The target is a bacterial CdiA-CT RNase A domain-containing protein from Cyanophyceae.

Target sequence: MLTHWKQSLAKSAGLLAVLTLVQSLYFTQSASAQCVPSNFSSNWLQRQEYLGGHTIDRHVGKSDQQLVDRLINAPRISAASTYSDLGTAATNIQAALRANRNRLNSWVLDAARGEKRAVNYRAREVVGRVASRPASMSNISNSRKLRAVMKKTAKGDCLLLTSYPAR

Starting minibinder sequence: MLTAEDREYLQELGRNLVRLGREPADIVYDNYQDLRDGDPEARRAFREAIRAFNAGDREDRRRLVNDFLDLF

Predicted starting complex, target first:
Amino acid sequence: MLTHWKQSLAKSAGLLAVLTLVQSLYFTQSASAQCVPSNFSSNWLQRQEYLGGHTIDRHVGKSDQQLVDRLINAPRISAASTYSDLGTAATNIQAALRANRNRLNSWVLDAARGEKRAVNYRAREVVGRVASRPASMSNISNSRKLRAVMKKTAKGDCLLLTSYPAR
Amino acid sequence: MLTAEDREYLQELGRNLVRLGREPADIVYDNYQDLRDGDPEARRAFREAIRAFNAGDREDRRRLVNDFLDLF
């Protein structure tokens, strides 16, 4: 009777130790390298800009003339685009990163420092406008699609380098 | 219209970009489609970038994608 009780306790302790080990491995792996943060602060997009991104500078609240001028001045790009406003950009970029979280968090583990990765996202609503060639104010259309470009930093995490509405 | 040479470059580019990720290939391919009807200088510069990409090794290709993504 005592032998069966001790064997039962040993079996329960062994199962608990296995579950604890699995949980530890899972949490350790998930926490060691994050490209997409678990939570986004209310100023997250502005912090990306401060840290070296150019989403706001190039792609937020641009006029139609600014989009056309960028196409004229940057012959190697096929389109110039803008989010409607800062709030639309922040909301939809964060949704895009959440939708790509597993891909980006896996990528950052093996990426070289300074390496960049693009991801695509389709929003449910129009996020901004895209000017296309030939460069003209009449060649601007709405879009629900966006791209985000992440860069692996020297610290081993990610920076949002740029994000823009795409066709 | 795409030339036979342009189509061959795009097919080779597509094969080589798969190892770097689908999204870079989509961006490059979309950019080329838009440029076919646009500025001849932009089309030439993009075609030259495709040729350099296809001639390079894996590290050269990664570097060219990084530089290309800086345009946006």
């Amino acid at each position: 009777m005592l032998t069966h009780w001790k064997q039962s306790l040993a079996k329960s302790a062994g199962l608990l130790a296995v579950l604890t080990l699995v949980q530890s491995l899972y949490f350790t792996q998930s926490a060691s390298a994050q490209c997409v943060p678990s939570n986004f602060s209310s100023n997250w997009l502005q912090r990306q800009e401060y840290l070296g991104g150019h989403t706001i500078d190039r792609h937020v609240g641009k006029s139609d003339q600014q989009l056309v001028d960028r196409l004229i001045n940057a012959p190697r790009i096929s389109a110039a685009s803008t989010y409607s406003d800062l709030g639309t950009a922040a909301t939809n970029i964060q949704a895009a990163l959440r939708a790509n979280r597993n891909r980006l968090n896996s990528w950052v583990l093996d990426a070289a420092r300074g390496e960049k990765r693009a991801v695509n996202y389709r929003a449910r609503e129009v996020v901004g406008r895209v000017a296309s060639r030939p460069a003209s104010m009449s060649n601007i259309s709405n879009s629900r699609k966006l791209r985000a470009v992440m860069k692996k930093t020297a610290k081993g995490d990610c920076l949002l380098l740029t994000s823009y509405p795409a066709r | 219209m795409l030339t036979a040479e342009d189509r061959e470059y795009l097919q080779e580019l597509g094969r080589n970009l798969v190892r770097l990720g689908r999204e870079p290939a989509d961006i490059v391919y979309d950019n080329y489609q838009d440029l076919r009807d646009g500025d001849p200088e932009a089309r030439r510069a993009f075609r030259e970038a495709i040729r350099a990409f296809n001639a390079g090794d894996r590290e050269d290709r990664r570097r060219l994608v990084n530089d290309f993504l800086d345009l946006f």

Every structure and binding outcome here comes from a computed prediction rather than a measurement.

## Round 1: E23→P

I hope you don't mind my asking, but does E23→P, in a binder loop, reduce the predicted hold on the target?

Result: Yes, the predicted hold is reduced. In the starting design, E23 forms salt bridges with the target's R103 and R117 and rests against its A118 and V119. The variant cannot be placed reliably, but proline has no charge to offer those arginines and also restricts the backbone. Either could explain the loss, and the starting design remains the current lead.

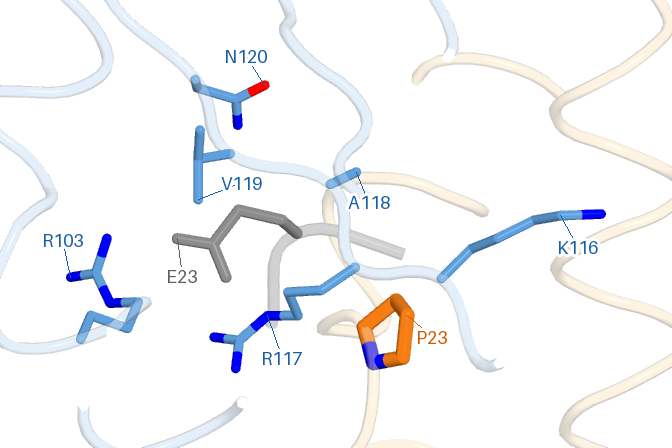
E23→P overlaid on the earlier design's pose, with the old side chain gray, the new one orange and target residues, including R103 and R117, blue. Throughout, dashed lines are the polar contacts of just the one model drawn; a bond that most other predictions lack is treated as absent in the text.

## Round 2: F72→M

Would F72→M, at the binder's C-terminus, be expected to bind more weakly than the current lead, or more strongly?

Result: More weakly, the prediction says. F72 lies against the target's I77 and Y164, while its backbone hydrogen-bonds to target H59 and T162. Methionine is also hydrophobic but more flexible, and without a trustworthy model of the complex, the cause stays open. F72 is kept.

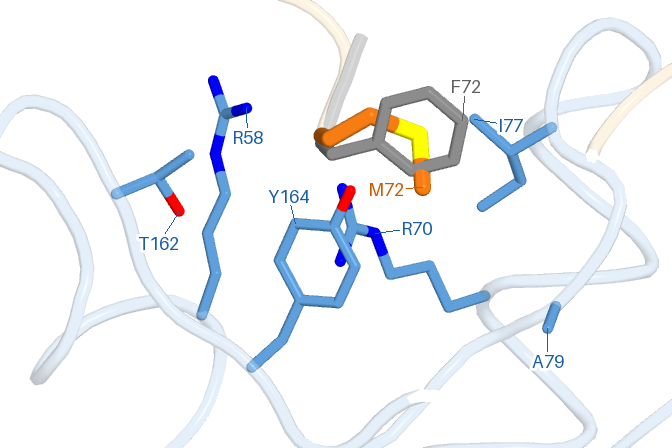
F72→M, with target residues including I77, T162 and Y164.

## Round 3: L71→Y

Is L71→Y, in the binder's fourth helix, tolerated without loss of predicted affinity?

Result: No, predicted affinity is lost, so leucine stays. L71 leans on target R76 and hydrogen-bonds through its backbone to target R70. The variant's position is uncertain, though a large aromatic ring may fit poorly where leucine sits.

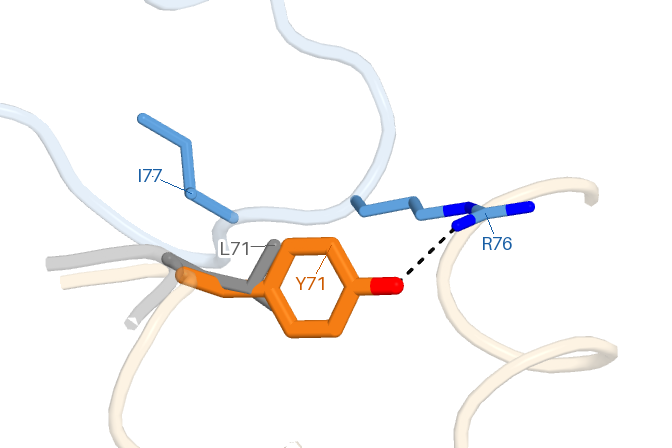
L71→Y beside target R76 and I77.

## Round 4: D26→S

If D26→S, in the binder's second helix, were the only difference from the current lead, would modelled binding remain the same?

Result: No, it is predicted to decrease. D26 only grazes the target's N120 and R147, and the variant yields no dependable arrangement, so contacts explain little. Aspartate may help by attracting R147 from a distance, which neutral serine cannot do. D26 is retained.

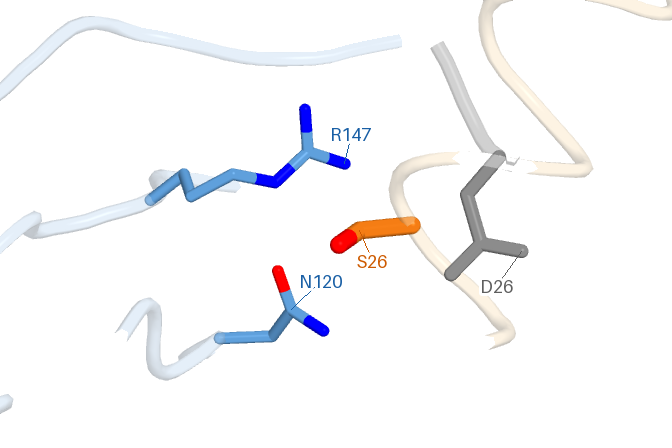
D26→S near target N120 and R147.

## Round 5: F72→Q

Does F72→Q loosen the binder's modelled hold on the target?

Result: No, the predicted hold becomes firmer. Glutamine keeps the packing against target Y164 and the backbone hydrogen bond to target H59. It gives up target I77, and its backbone bonds to target R70 in place of T162.

Elsewhere, binder D30 gains a salt bridge and a backbone hydrogen bond with target R167, and binder A42 meets target R133. The binder's R62 and N66 lose some contacts around target G114 and E115. A polar terminal residue may let the whole interface settle differently, and this variant becomes the current lead.

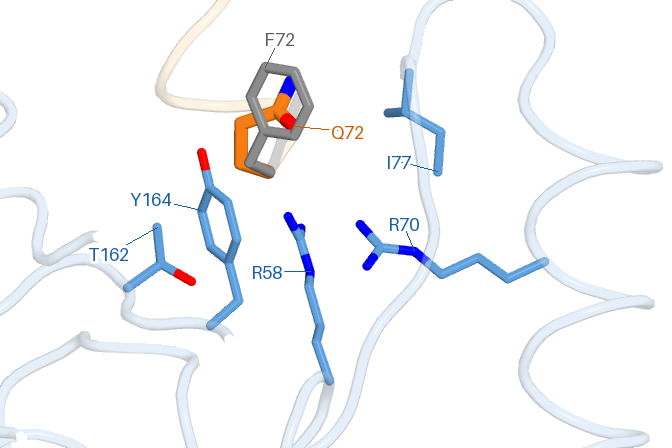
F72→Q, with target residues including R70, I77 and Y164.

## Round 6: D34→V

Would D34→V, in the binder's second helix, make predicted binding weaker or stronger?

Result: Much stronger, by the prediction. D34 hydrogen-bonds to and packs against target S78, and forms a salt bridge with target R167. Valine gives up both polar interactions but nestles against the target's S78 and R133. Binder D30, A45 and D70 gain packing with target S78, P75 and L161, respectively. Binder R22 no longer crowds the like charge of target R117, although binder D70 loses its salt bridge to target K116.

A salt bridge must repay the cost of pulling water away from its charges, and a compact nonpolar group may be the better bargain here. V34 joins Q72 in the current lead.

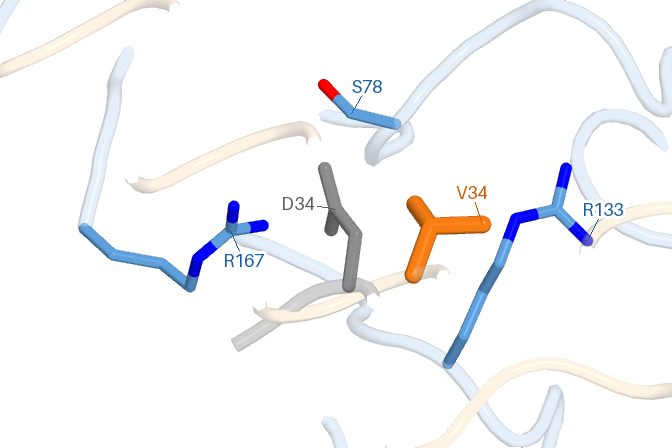
D34→V among target S78, R133 and R167.

## Round 7: Q72→I

Can the binder take Q72→I without losing computed affinity?

Result: No, computed affinity falls, and Q72 stays. In the current lead, Q72 touches target I77 and Y164, and its backbone bonds to target H59 and R70. Isoleucine keeps only Y164 and H59. The packing gained by binder D30, A45 and D70 disappears, and binder R22 again approaches target R117. Since glutamine outranks phenylalanine, methionine and isoleucine, this position seems to prefer a polar side chain.

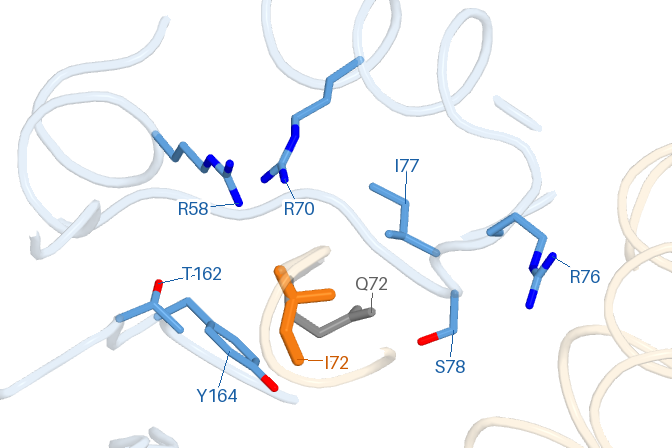
Q72→I, with target residues including R70, I77 and Y164.

## Round 8: D70→Y

With D70→Y in the binder's fourth helix as the only change, would predicted binding stay the same?

Result: No, it is expected to drop sharply. Both residues pack against target K116 and L161, but tyrosine lacks the backbone hydrogen bonds that D70 makes to target H54 and R58. Neighbouring binder L71 also loses its backbone bond to R58. The bulky ring plausibly displaces the end of the helix, and the current lead stands.

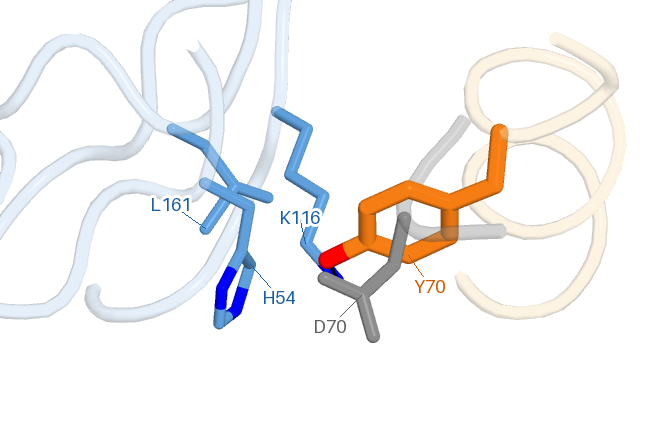
D70→Y beside target H54, K116 and L161.

## Round 9: D70→P

May I ask whether D70→P reduces the binder's predicted grip?

Result: Yes, the predicted grip is greatly reduced, and aspartate stays. No reliable bound structure emerges. Proline lacks an amide hydrogen and tends to distort helices, so it may upset the backbone geometry that serves target H54 and R58.

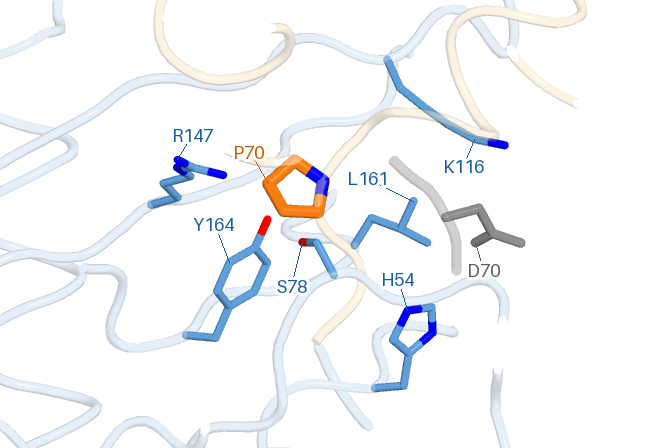
D70→P overlaid on the earlier design's pose, with target residues including H54, K116 and L161.

## Round 10: F46→V

Should we expect F46→V, in the binder's third helix, to bind more weakly than the current lead, or more strongly?

Result: More strongly, according to the model. F46 spreads across target R76, I77 and S78, whereas valine touches only R76. Meanwhile, binder D26 gains a salt bridge to target R147, and binder Q33 and D37 settle against target S78 and R133, respectively. Some contacts go, including a salt bridge from binder D39 to target R133.

The smaller side chain may let the second helix seat better. V46 is carried forward with V34 and Q72.

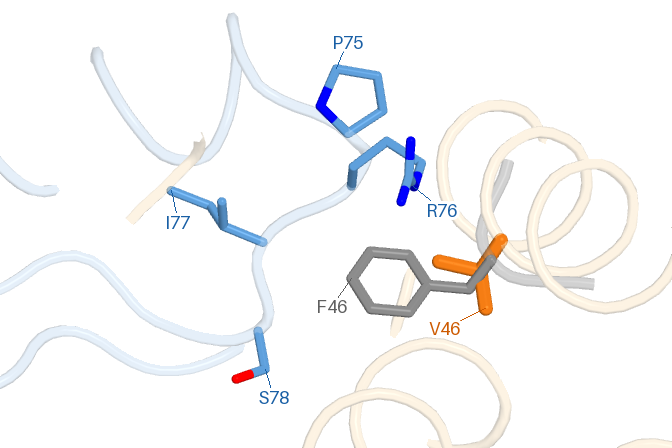
F46→V beside target P75, R76, I77 and S78.

## Round 11: L69→K

Is L69→K, in the binder's fourth helix, tolerated with no cost to modelled affinity?

Result: No, modelled affinity falls steeply, so L69 remains. Leucine rests against target K116, whose long side chain offers a nonpolar stretch below its charged tip. The variant has no convincing placement, but setting one lysine beside another probably trades packing for repulsion.

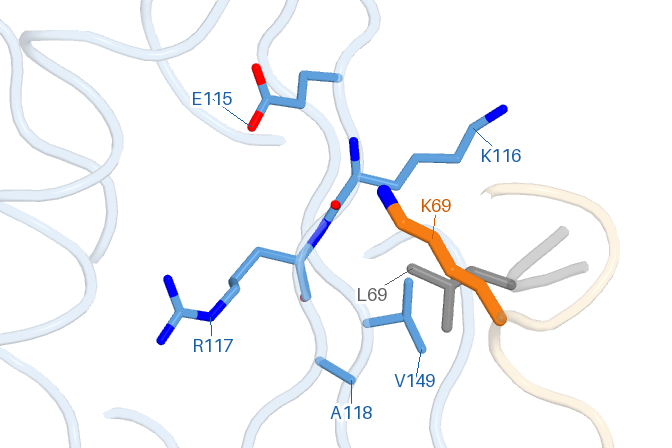
L69→K overlaid on the earlier design's pose, with target residues including K116 and V149.

## Round 12: D70→P

If D70→P were the only difference from a current lead that now carries V46, would predicted binding remain the same?

Result: No, a large decrease is again predicted, and the substitution is dropped. D70 here touches target L161 and bonds through its backbone to target H54 and R58. The proline variant still cannot be positioned with confidence, which suggests a local backbone problem that V46 does not relieve.

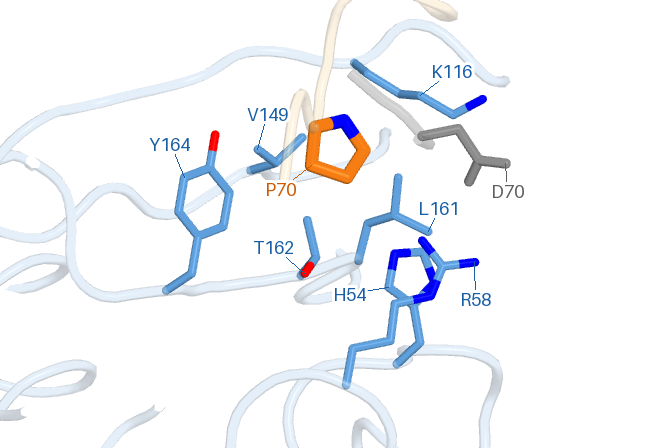
D70→P overlaid on the earlier design's pose, with target residues including H54, R58 and L161.

## Round 13: D70→E

Does D70→E weaken the binder's computed hold?

Result: No, the computed hold is about the same. Glutamate preserves the backbone bonds to target H54 and R58 and the contact with target L161. It adds packing and a salt bridge with target K116, to no evident benefit. Keeping the backbone in place seems to matter more than that charge pair, and the current lead keeps D70.

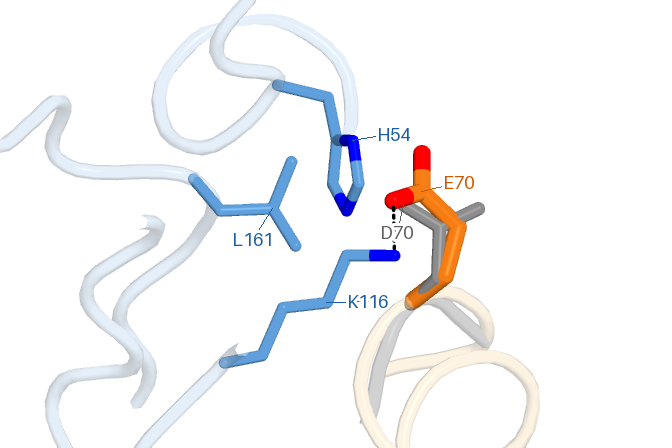
D70→E beside target H54, K116 and L161.

## Round 14: D37→I

Would D37→I, in the binder's second helix, give weaker or stronger predicted binding?

Result: Far weaker, the model suggests, so D37 stays. Both side chains lie against target R133, but in the variant binder Q33 loses touch with target S78, and binder V34 with target R133. Removing a negative charge near arginine may contribute, though the contacts hardly explain so large a loss. Swapping aspartate for a branched nonpolar residue thus has opposite predicted effects at binder positions 34 and 37.

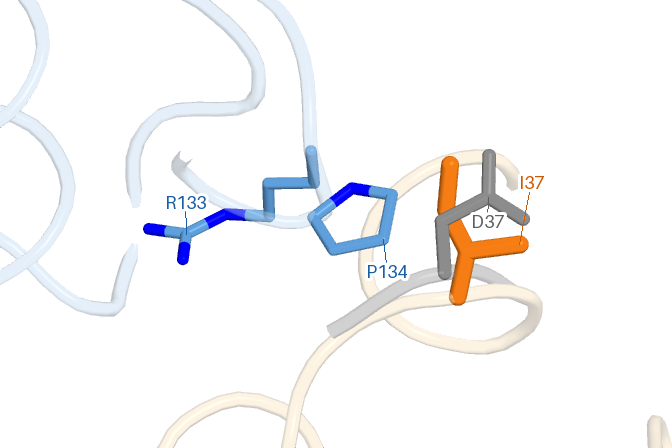
D37→I near target R133 and P134.

## Round 15: E41→L

Does the binder's third helix accept E41→L without loss of predicted affinity?

Result: Yes, predicted affinity is roughly unchanged. Glutamate and leucine each merely brush target P75, so the chemistry at this edge of the interface probably counts for little. The current lead keeps E41.

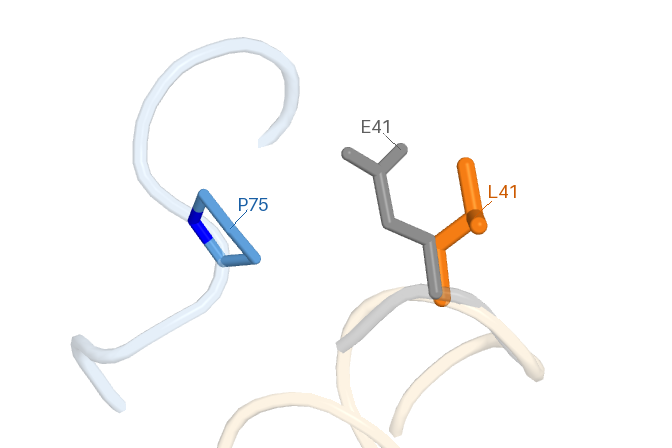
E41→L near target P75.

## Round 16: D70→F

Suppose D70→F alone separates a variant from the current lead: does modelled binding stay the same?

Result: No, modelled binding decreases greatly, and D70 is kept. Phenylalanine packs against target K116 and V149 instead of L161, and the backbone bonds to target H54 and R58 vanish. Binder R22 and N66 also lose their hydrogen bonds to the backbone of target K116. As with tyrosine, the ring appears to fit only at the expense of surrounding hydrogen bonds.

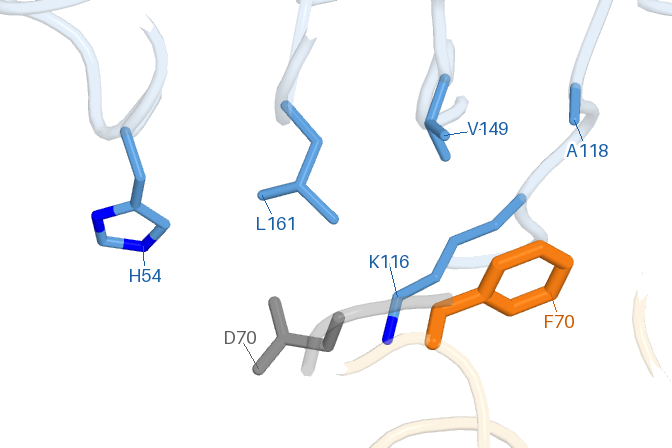
D70→F, with target residues including H54, K116, V149 and L161.

## Round 17: L71→F

If I may ask, does L71→F lessen the binder's expected hold on the target?

Result: Yes, the expected hold is much reduced, and L71 stays. Phenylalanine retains the packing against target R76 and the backbone bond to target R70, but loses the one to target R58. Taken with L71→Y, this suggests that aromatic rings are a poor shape for this spot.

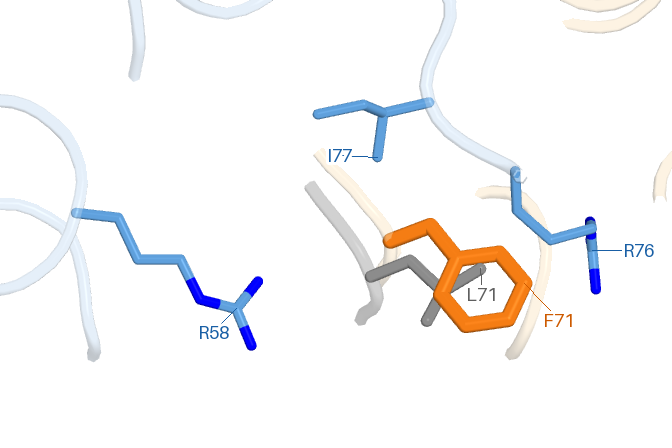
L71→F beside target R58, R76 and I77.

## The best design and what the target favors

The best design of the series combines D34→V, F46→V and F72→Q. It is predicted to bind far better than the start, and its interface is modelled with confidence.

Final sequence: MLTAEDREYLQELGRNLVRLGREPADIVYDNYQVLRDGDPEARRAVREAIRAFNAGDREDRRRLVNDFLDLQ

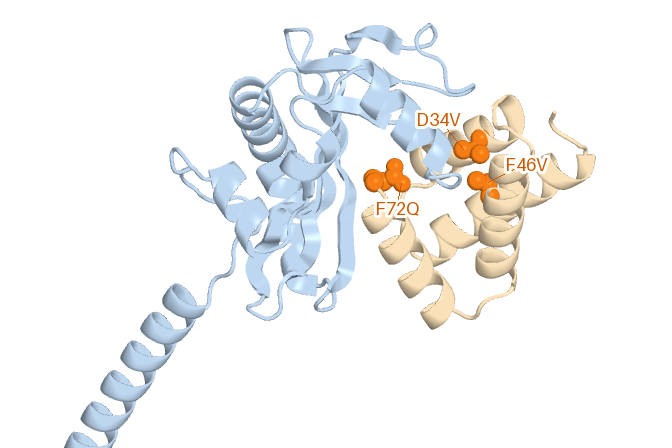
The whole final complex, with the target pale blue, the binder pale orange and the substituted binder side chains V34, V46 and Q72 as orange spheres.

The predictions favor a binder whose residues 70 to 72 present their backbone to the target's H54, R58, H59 and R70. That goes with aspartate or glutamate at binder position 70, leucine at 71 against target R76, and polar glutamine at 72 against target Y164. Leucine at binder position 69 suits target K116, which binder R22 and N66 also engage, although neither of those is varied here.

Along the binder's second and third helices, the predictions favor compact nonpolar side chains at 34, facing target S78 and R133, and at 46, facing target R76. They also favor keeping the binder's acidic residues near certain target arginines: E23 by R103 and R117 in the starting pose, D26 by R147, and D37 by R133. Binder position 41 accepts either glutamate or leucine.

In the binder, they argue against proline at 23 or 70, serine at 26, isoleucine at 37, lysine at 69, aromatic rings at 70 or 71, and the hydrophobic residues tried at 72. Above all, they favor side chains that leave the backbone hydrogen bonds at the binder's C-terminal end undisturbed.